Antibody recognition of an Xcc1710-like domain

The site considered here, on an Xcc1710-like domain-containing protein from Thiotrichaceae, posed a problem of mixed chemistry. Aromatic and aliphatic side chains lay among amides, hydroxyls and charges of both signs, so a binder had to cover nonpolar surface while compensating polar groups for the water they lost. All structures and binding effects described below came from computation, and none from experiment.

Target sequence: MKFSEDMGGATYRITGYGEAWVAVNYERLTDSFLIGSQTLISDWKPQTLAELRPEHLDALFAIGAEVILIGTGKNQQFPPADVWRALVQHGVGFEVMTTAAACRTYNVLLSEARRVAAAFFVD

Starting antibody Fv: VH: QVQLVQSGAEVKKPGASVKVSCKASGYLDEGYYINWMRQAPGQGLEWMGWILIPYEEPTYADKFQGRVTFTLDTSISTAYMELSRLRSDDTAVYYCARQSPFADQNKGLDIWGQGTLVTVSS VL: DVVMTQSPLSLPVTLGQPASISCRSSQSLVSSIGINRLHWYLQKPGQSPQLLIYEASNRYSGVPDRFSGSGSGTDFTLKISRVEAEDVGVYYCMQSNQIPSTFGQGTKLEIK

Predicted starting complex, target first:
């Protein structure tokens, strides 16, 4: 095996998901988090989509992605209106889906070397 | 099953307004776009805009900006389209249809109302 | 606005024969997550449009398997492997990738 593959080049990968958990680099996270290829924010304050406020998006925007994913948990949930407006106003394309779908989409975009950032709610 | 039921046909004079309703069976208090389209006699479909439920965030096609208003009454699960300053070329069947805002459920316009004929004549 | 161009606009077909309808967009319909936001509708005489194919190639629930969609980017095709009498109507492609959403002109399918 060629070991020169630097796994630190895409430092953070989603390695699994299930009921009430998402695994990042083989560690299960059970709380909400933000992720990009070089960024993991596992102490992100809003734990449910209903708690999400526009100012919470600042850390997500700071990742600097060309596409933003919002994983809303087990079921599709619509974010608060002011959060939706803030996402639109930021001007980077975003998509809202279940956390399971967002996990799969994140990995596909990452494998295509796309600059992706995601916010995951875990329930 | 989900259904969209629209109000009945209308006959209007030029310069008047029309308000078409679109009642949903149990889904208007969740995240959906209600889209509005029209189809003039013998013509194709034309998108007029949408309103994002439950937040009443309308978007209008430029052609209709300033003449159309989308509103929502969530207490009765009903969306409304009001078109003002009617002209004879506004004669058409008006449709509502739903669309999921969620990328993993967006199947385009999957449920349509039955249509509402609006006739504008002098 | 994204212009959607259908071909042909009139399609007389003998029962049991295949039919093919082309839809071309003035710009790519691939979304930021790699999904083609192109949908096909059938409007039977006197009825509302009904969804046939979503995201270029997925048959909507209850649509017979003689209907298939293909294509990506700017060029899309709807095929009917064997036309039946119930397939008569006007077929529309529609894009939902850019606001405003736009429809093709329609293809009227008729039995010869």
């Amino acid at each position: 095996m060629k070991f020169s593959e630097d796994m630190g080049g895409a430092t953070y990968r989603i390695t699994g998901y299930g009921e009430a958990w998402v695994a990042v680099n083989y560690e299960r996270l059970t709380d909400s988090f933000l992720i990009g290829s070089q960024t993991l924010i596992s102490d992100w304050k809003p734990q449910t989509l209903a708690e999400l406020r526009p100012e919470h998006l600042d850390a997500l925007f700071a990742i600097g992605a060309e596409v933003i994913l919002i994983g809303t948990g087990k079921n599709q949930q619509f974010p608060p209106a002011d959060v939706w407006r803030a996402l639109v106003q930021h001007g980077v394309g975003f998509e809202v889906m279940t956390t399971a779908a967002a996990c799969r989409t994140y990995n596909v975009l990452l494998s295509e070397a796309r600059r992706v950032a995601a916010a995951f709610f875990v329930d | 099953q989900v259904q969209l039921v629209q109000s009945g046909a209308e006959v209007k004079k030029p310069g008047a307004s029309v308000k078409v309703s679109c009642k949903a069976s149990g889904y208007l208090d969740e995240g959906y776009y209600i889209n509005w389209m029209r189809q003039a006699p013998g013509q194709g479909l034309e998108w007029m805009g949408w309103i994002l439920i439950p937040y009443e965030e309308p978007t209008y096609a430029d052609k209709f900006q300033g003449r159309v208003t989308f509103t929502l009454d969530t207490s009765i699960s009903t969306a409304y389209m009001e078109l003002s300053r009617l002209r004879s070329d506004d004669t058409a069947v008006y449709y509502c249809a739903r669309q999921s805002p969620f990328a993993d459920q967006n199947k385009g316009l999957d449920i349509w109302g039955q249509g509402t004929l609006v006739t504008v004549s002098s | 606005d994204v212009v959607m161009t259908q071909s042909p606009l009139s399609l007389p077909v003998t029962l049991g024969q295949p039919a093919s309808i082309s839809c071309r967009s003035s710009q790519s319909l691939v979304s930021s997550i790699g999904i083609n936001r192109l949908h096909w509708y059938l409007q039977k005489p006197g009825q509302s449009p009904q969804l046939l194919i979503y995201e270029a190639s997925n048959r909507y629930s209850g649509v017979p398997d003689r209907f298939s969609g293909s294509g990506s980017g700017t060029d899309f095709t709807l095929k009917i492997s064997r036309v039946e009498a119930e397939d008569v109507g006007v077929y529309y492609c529609m894009q939902s990738n850019q606001i405003p959403s736009t429809f093709g002109q329609g293809t009227k399918l008729e039995i010869k």

Antibody residues are marked HC (heavy chain) or LC (light chain) and numbered sequentially along each chain. In the starting design, HC Leu52 and HC Tyr55 of CDR-H2 together covered target Phe78, Ala81 and Trp84, while HC Glu57 formed a salt bridge with target Arg85. HC Pro101 to HC Gln105, in CDR-H3, met the target loop from Gln76 to Phe78 and the stretch from Glu95 to Ala101. LC Ser32 touched target Val67, LC Ile33 lay against target Glu95 and Thr105, and LC Arg37 paired with the charge of that glutamate.

(1) The first step put threonine in place of HC Phe102, and the result was a large predicted loss. The phenylalanine had rested against target Gln76, Gln77, Phe78 and Val96, bridging a loop and a strand. The threonine variant could not be positioned reliably, but such a short, partly polar side chain probably could not span the same surface. The starting design remained the current lead.

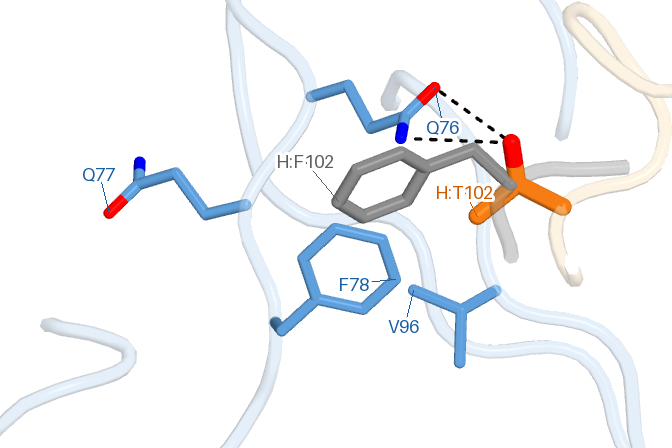
Threonine in place of HC Phe102, with the old side chain in gray, the new one in orange, and target Gln76, Gln77, Phe78 and Val96 in blue. In every panel, a dashed line is a polar contact in that particular model; the text follows the consensus of the predictions, so the two can differ.

(2) With isoleucine in place of HC Leu52 and tryptophan in place of HC Tyr55, the antibody was expected to be a weaker binder. The leucine had contacted target Phe78 and Trp84, and the tyrosine had lain against target Phe78 and Ala81 while hydrogen bonding to the backbone of Pro79. The new geometry was uncertain. Either altered branching or the larger ring may have fitted poorly, and both mutations were dropped.

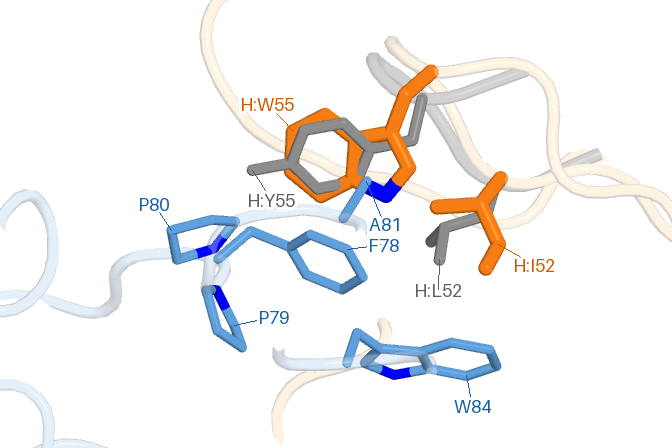
Isoleucine in place of HC Leu52 and tryptophan in place of HC Tyr55, beside target Phe78 to Ala81 and Trp84.

(3) Methionine in place of HC Leu52, together with leucine in place of HC Phe102, was predicted to diminish binding sharply. Both original residues had touched target Phe78, and no dependable arrangement emerged for their replacements. Since both new side chains were nonpolar, hydrophobicity alone seemed insufficient here, although their separate effects were unknown. Neither was kept.

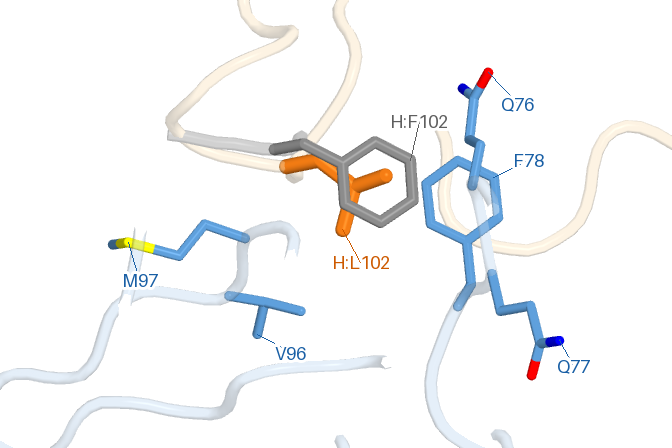
Leucine in place of HC Phe102, with target Gln76 to Phe78, Val96 and Met97.

(4) Tyrosine in place of HC Ser100 gave a predicted gain, and this variant became the current lead. Neither residue made persistent contact with the target, and HC Gln105 lost its contact with target Gln76, so the contacts did not explain the gain. The ring may have supported the conformation of CDR-H3, but this was conjecture.

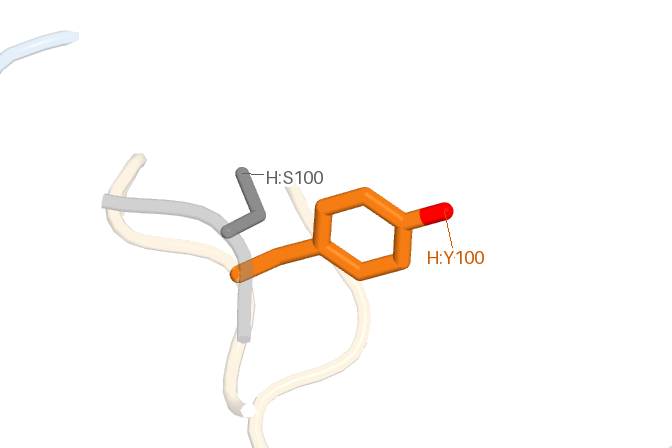
Tyrosine in place of HC Ser100, with no target residue near enough to be drawn.

(5) A large predicted loss followed the introduction of glutamate in place of HC Asp104. The aspartate had hydrogen bonded to target Gln76 and to both the side chain and backbone of Thr98, while fitting against Met97 and Ala101. The glutamate's position was unresolved. Because it preserved the charge and added only a methylene group, reach appeared to matter, and aspartate was retained.

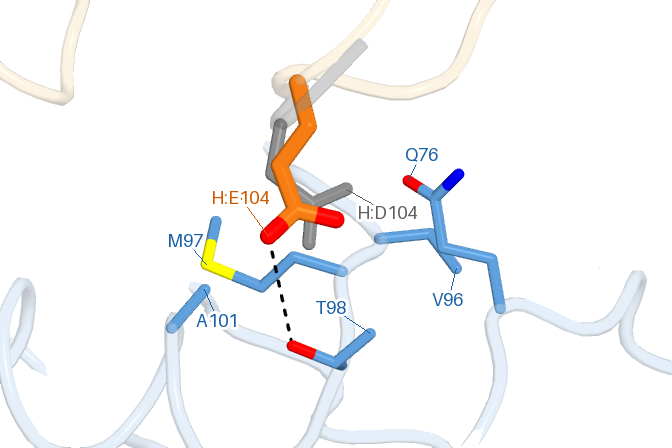
Glutamate in place of HC Asp104, near target Gln76, Met97, Thr98 and Ala101.

(6) This step combined histidine in place of HC Tyr55 with glutamate in place of HC Asp104, yielding what was expected to be a much weaker binder. In the current lead, the tyrosine touched target Phe78, Ala81 and Trp84, and the aspartate bonded to target Gln76 and Thr98. No trustworthy new contacts could be assigned. Glutamate alone had already been very costly, so this discarded pair revealed little about histidine.

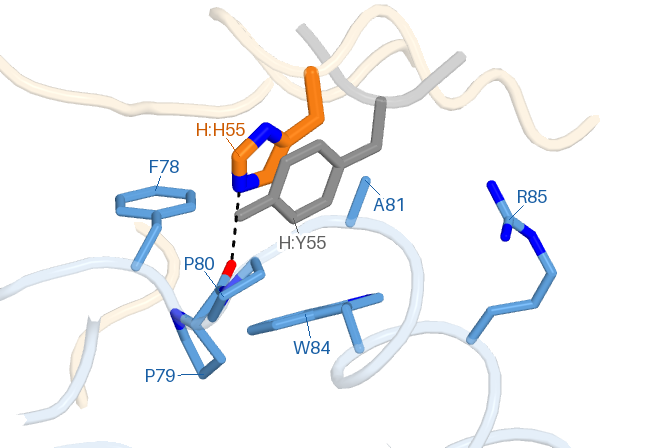
Histidine in place of HC Tyr55, with target Phe78 to Ala81, Trp84 and Arg85.

(7) Aspartate in place of HC Phe102 was predicted to diminish binding greatly and was not adopted. It removed the ring that had lain between target Phe78 and Val96, and its own placement was uncertain. As with threonine, lost nonpolar surface was a likely cause, perhaps compounded by the cost of stripping water from a carboxylate.

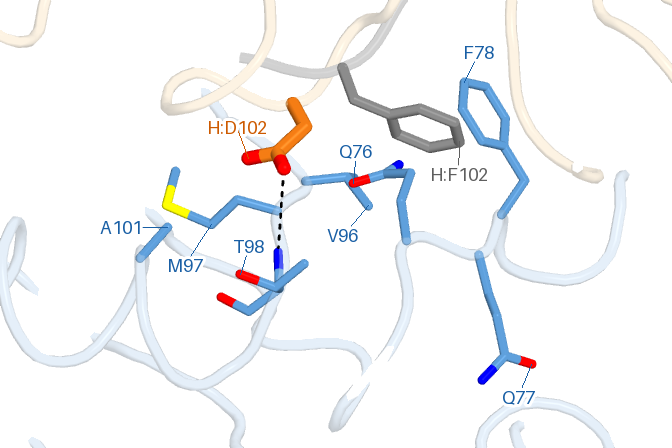
Aspartate in place of HC Phe102, among target Gln76 to Phe78, Val96 to Thr98 and Ala101.

(8) Lysine in place of HC Tyr55 brought a large predicted loss. The lysine only grazed target Phe78 and Pro79, giving up the tyrosine's backbone hydrogen bond and its contacts with target Ala81 and Trp84. HC Leu52 also parted from target Trp84. A flexible, charged side chain apparently suited this largely nonpolar patch poorly, and the current lead stood.

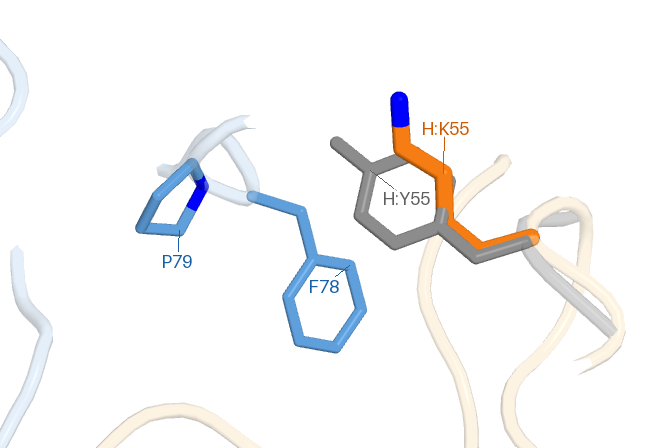
Lysine in place of HC Tyr55, near target Phe78 and Pro79, with the previous binder superimposed on the new pose.

(9) Valine in place of HC Tyr55 and methionine in place of HC Glu57 were together predicted to boost binding. The valine preserved contact with target Phe78, Ala81 and Trp84 and also reached Arg85, with which it formed a hydrogen bond through its backbone. The methionine exchanged the salt bridge to target Arg85 for close contact with that residue and Val88. A better nonpolar fit along the target helix plausibly outweighed the lost ion pair, though neither mutation could be credited alone. HC Gln105 also regained contact with target Gln76. Both mutations joined HC Tyr100 in the current lead.

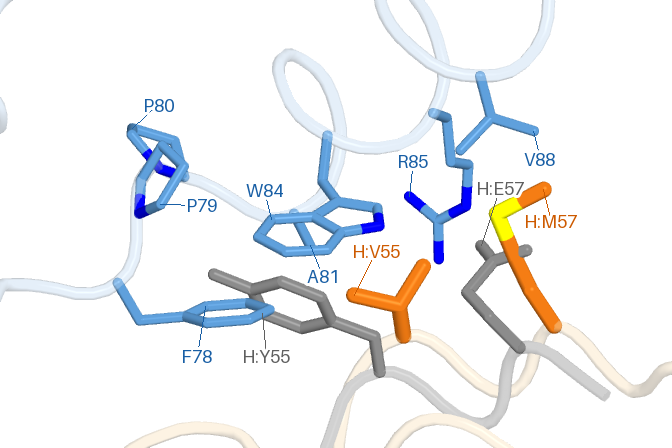
Valine in place of HC Tyr55 and methionine in place of HC Glu57, with target Phe78, Ala81, Trp84, Arg85 and Val88.

(10) The variant with glutamate in place of HC Gly31 and asparagine in place of HC Asp104 was expected to be a far weaker binder and was set aside. The glycine had only skimmed target Phe78, whereas the aspartate had bonded to target Gln76 and Thr98. Neither new residue could be located with confidence. The neutral amide may have disturbed those bonds, or the added bulk and charge in CDR-H1 may have interfered.

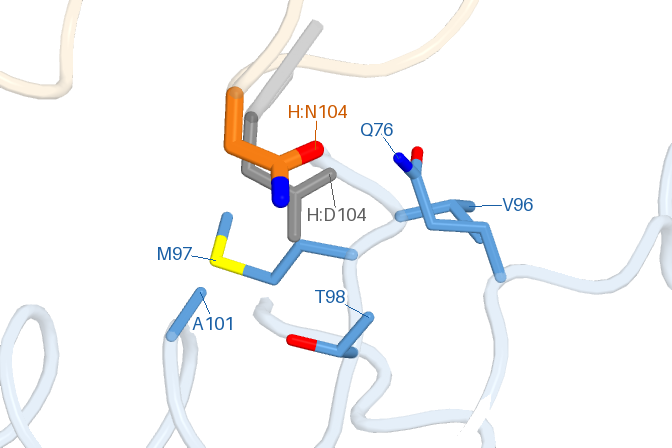
Asparagine in place of HC Asp104, beside target Gln76, Val96 to Thr98 and Ala101.

(11) Alanine in place of HC Ile53, paired with phenylalanine in place of HC Asp104, produced a large predicted loss. The alanine gave up a marginal contact with target Phe78. The phenylalanine still lay against target Met97 and Ala101, but the hydrogen bonds to Gln76 and Thr98 were gone. Their removal seemed the likelier cause, although the step did not isolate it. Neither mutation was carried forward.

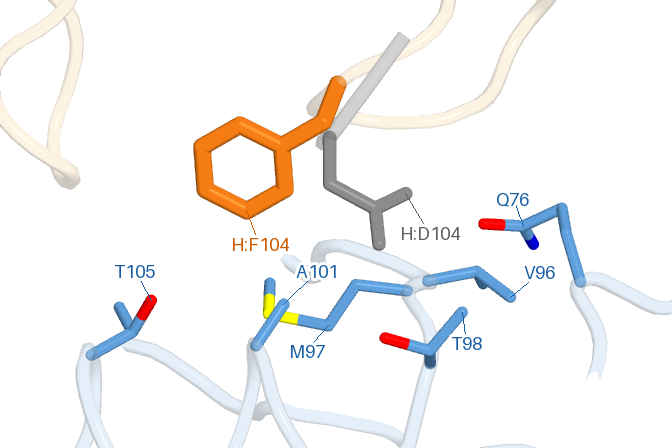
Phenylalanine in place of HC Asp104, with target Gln76, Met97, Thr98, Ala101 and Thr105.

(12) Glutamate in place of HC Asp104, now made on the current lead from step 9, was again predicted to diminish binding severely. This time its contacts could be read: it kept the hydrogen bonds to target Thr98 and stayed against Met97 and Ala101, but no longer engaged Gln76. The shorter aspartate, which was retained, thus appeared to have the length needed to link both target loops at once.

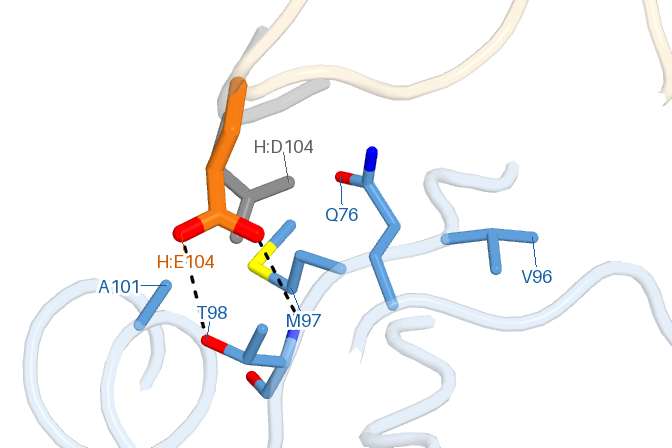
Glutamate in place of HC Asp104, shown with target Gln76, Val96 to Thr98 and Ala101.

(13) With aspartate in place of HC Glu30 and serine in place of HC Pro101, a weaker binder was expected. The glutamate had hydrogen bonded to the backbone of target Phe78, whereas the shorter aspartate made no lasting contact. The proline had sat against the same phenylalanine, but serine merely brushed it and target Trp84. Either change could have loosened the hold on this region, and the pair was discarded.

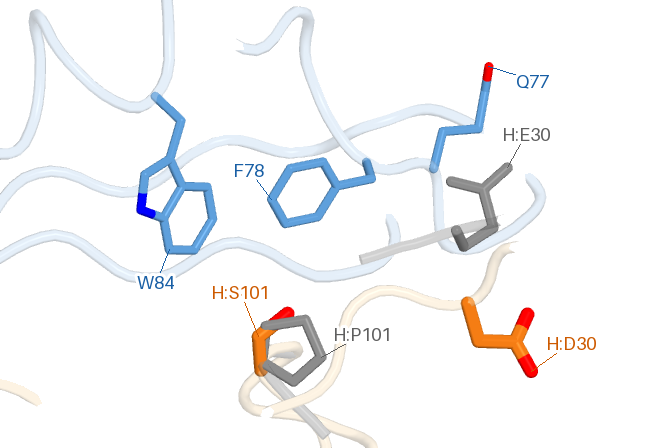
Aspartate in place of HC Glu30 and serine in place of HC Pro101, near target Gln77, Phe78 and Trp84.

(14) Lysine in place of HC Glu30 and glutamate in place of HC Gln105 left predicted binding essentially unchanged. The lysine hydrogen bonded to target Gln76 instead of the Phe78 backbone, and the new glutamate also bonded to Gln76, which the glutamine had simply touched. Gains and losses may have cancelled, or these polar contacts may have contributed little. The current lead was not replaced.

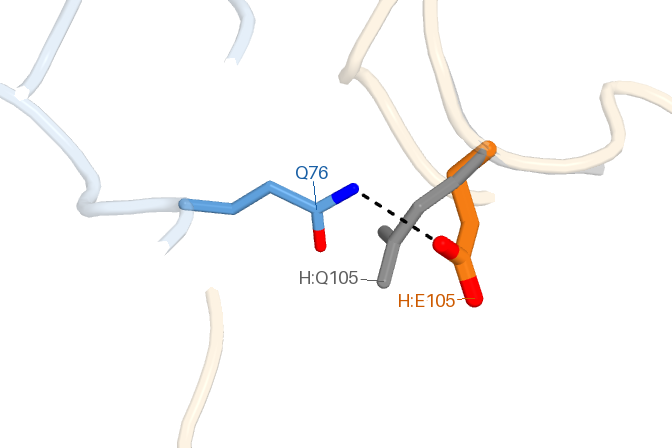
Glutamate in place of HC Gln105, next to target Gln76.

(15) For glutamate in place of HC Ala103, the predicted loss was large. The alanine had nestled against target Glu95 and shared a backbone-to-backbone hydrogen bond with Val96. No reliable structure was obtained for the variant, but a longer, acidic side chain would probably have crowded the target strand and been repelled by Glu95. Alanine was kept.

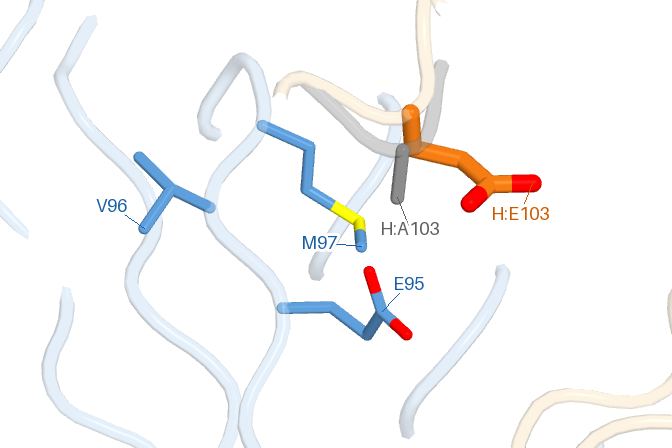
Glutamate in place of HC Ala103, alongside target Glu95, Val96 and Met97.

(16) Aspartate in place of HC Glu30, combined with asparagine in place of HC Asp104, was predicted to diminish binding greatly, and neither was adopted. The bond from HC position 30 to the target Phe78 backbone disappeared. The asparagine made only glancing contact with target Gln76, Val96 to Thr98 and Ala101, without the former hydrogen bonds. The milder loss in step 13, which shared HC Asp30, pointed toward asparagine as the larger burden without proving it.

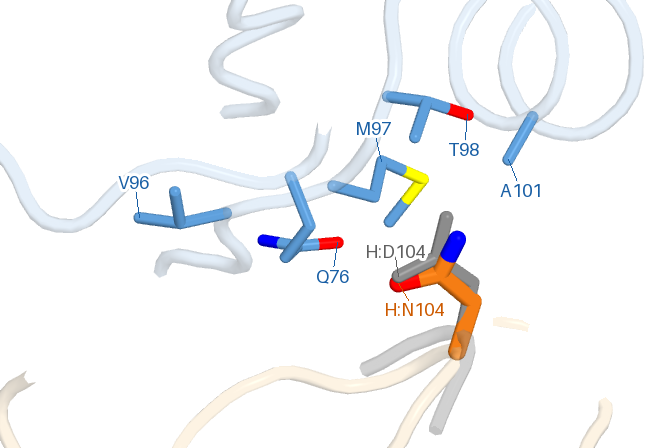
Asparagine in place of HC Asp104, among target Gln76, Met97, Thr98 and Ala101.

The best design overall came from step 9 and carried valine in place of HC Tyr55, methionine in place of HC Glu57 and tyrosine in place of HC Ser100. It was expected to be a much stronger binder than the starting antibody, although its interface was modelled with only moderate confidence.

Final sequence: VH: QVQLVQSGAEVKKPGASVKVSCKASGYLDEGYYINWMRQAPGQGLEWMGWILIPVEMPTYADKFQGRVTFTLDTSISTAYMELSRLRSDDTAVYYCARQYPFADQNKGLDIWGQGTLVTVSS VL: DVVMTQSPLSLPVTLGQPASISCRSSQSLVSSIGINRLHWYLQKPGQSPQLLIYEASNRYSGVPDRFSGSGSGTDFTLKISRVEAEDVGVYYCMQSNQIPSTFGQGTKLEIK

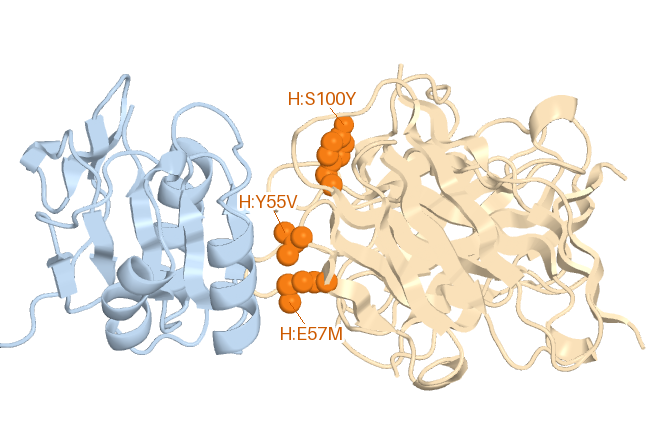
The whole final complex, with the target in pale blue, the binder in pale orange and the side chains that differ from the start as orange spheres.

Taken together, the predictions favored a closely specified CDR-H3. It had an aromatic ring at HC 102 to span target Phe78 and Val96, a small residue at HC 103 beside target Glu95, and aspartate at HC 104 to link target Gln76 and Thr98. Tyrosine was preferred to serine at HC 100 despite making no steady contact. Along the target helix from Ala81 to Val88, the favored combination was nonpolar, with compact valine at HC 55 and methionine at HC 57. HC Leu52 and HC Pro101 were best left against target Phe78, though they were changed only in pairs, and the LC contacts went untested. The predictions argued against small polar residues at HC 102, glutamate at HC 103 and lysine at HC 55. They also disfavored every variant that replaced HC Asp104, even when its charge was preserved.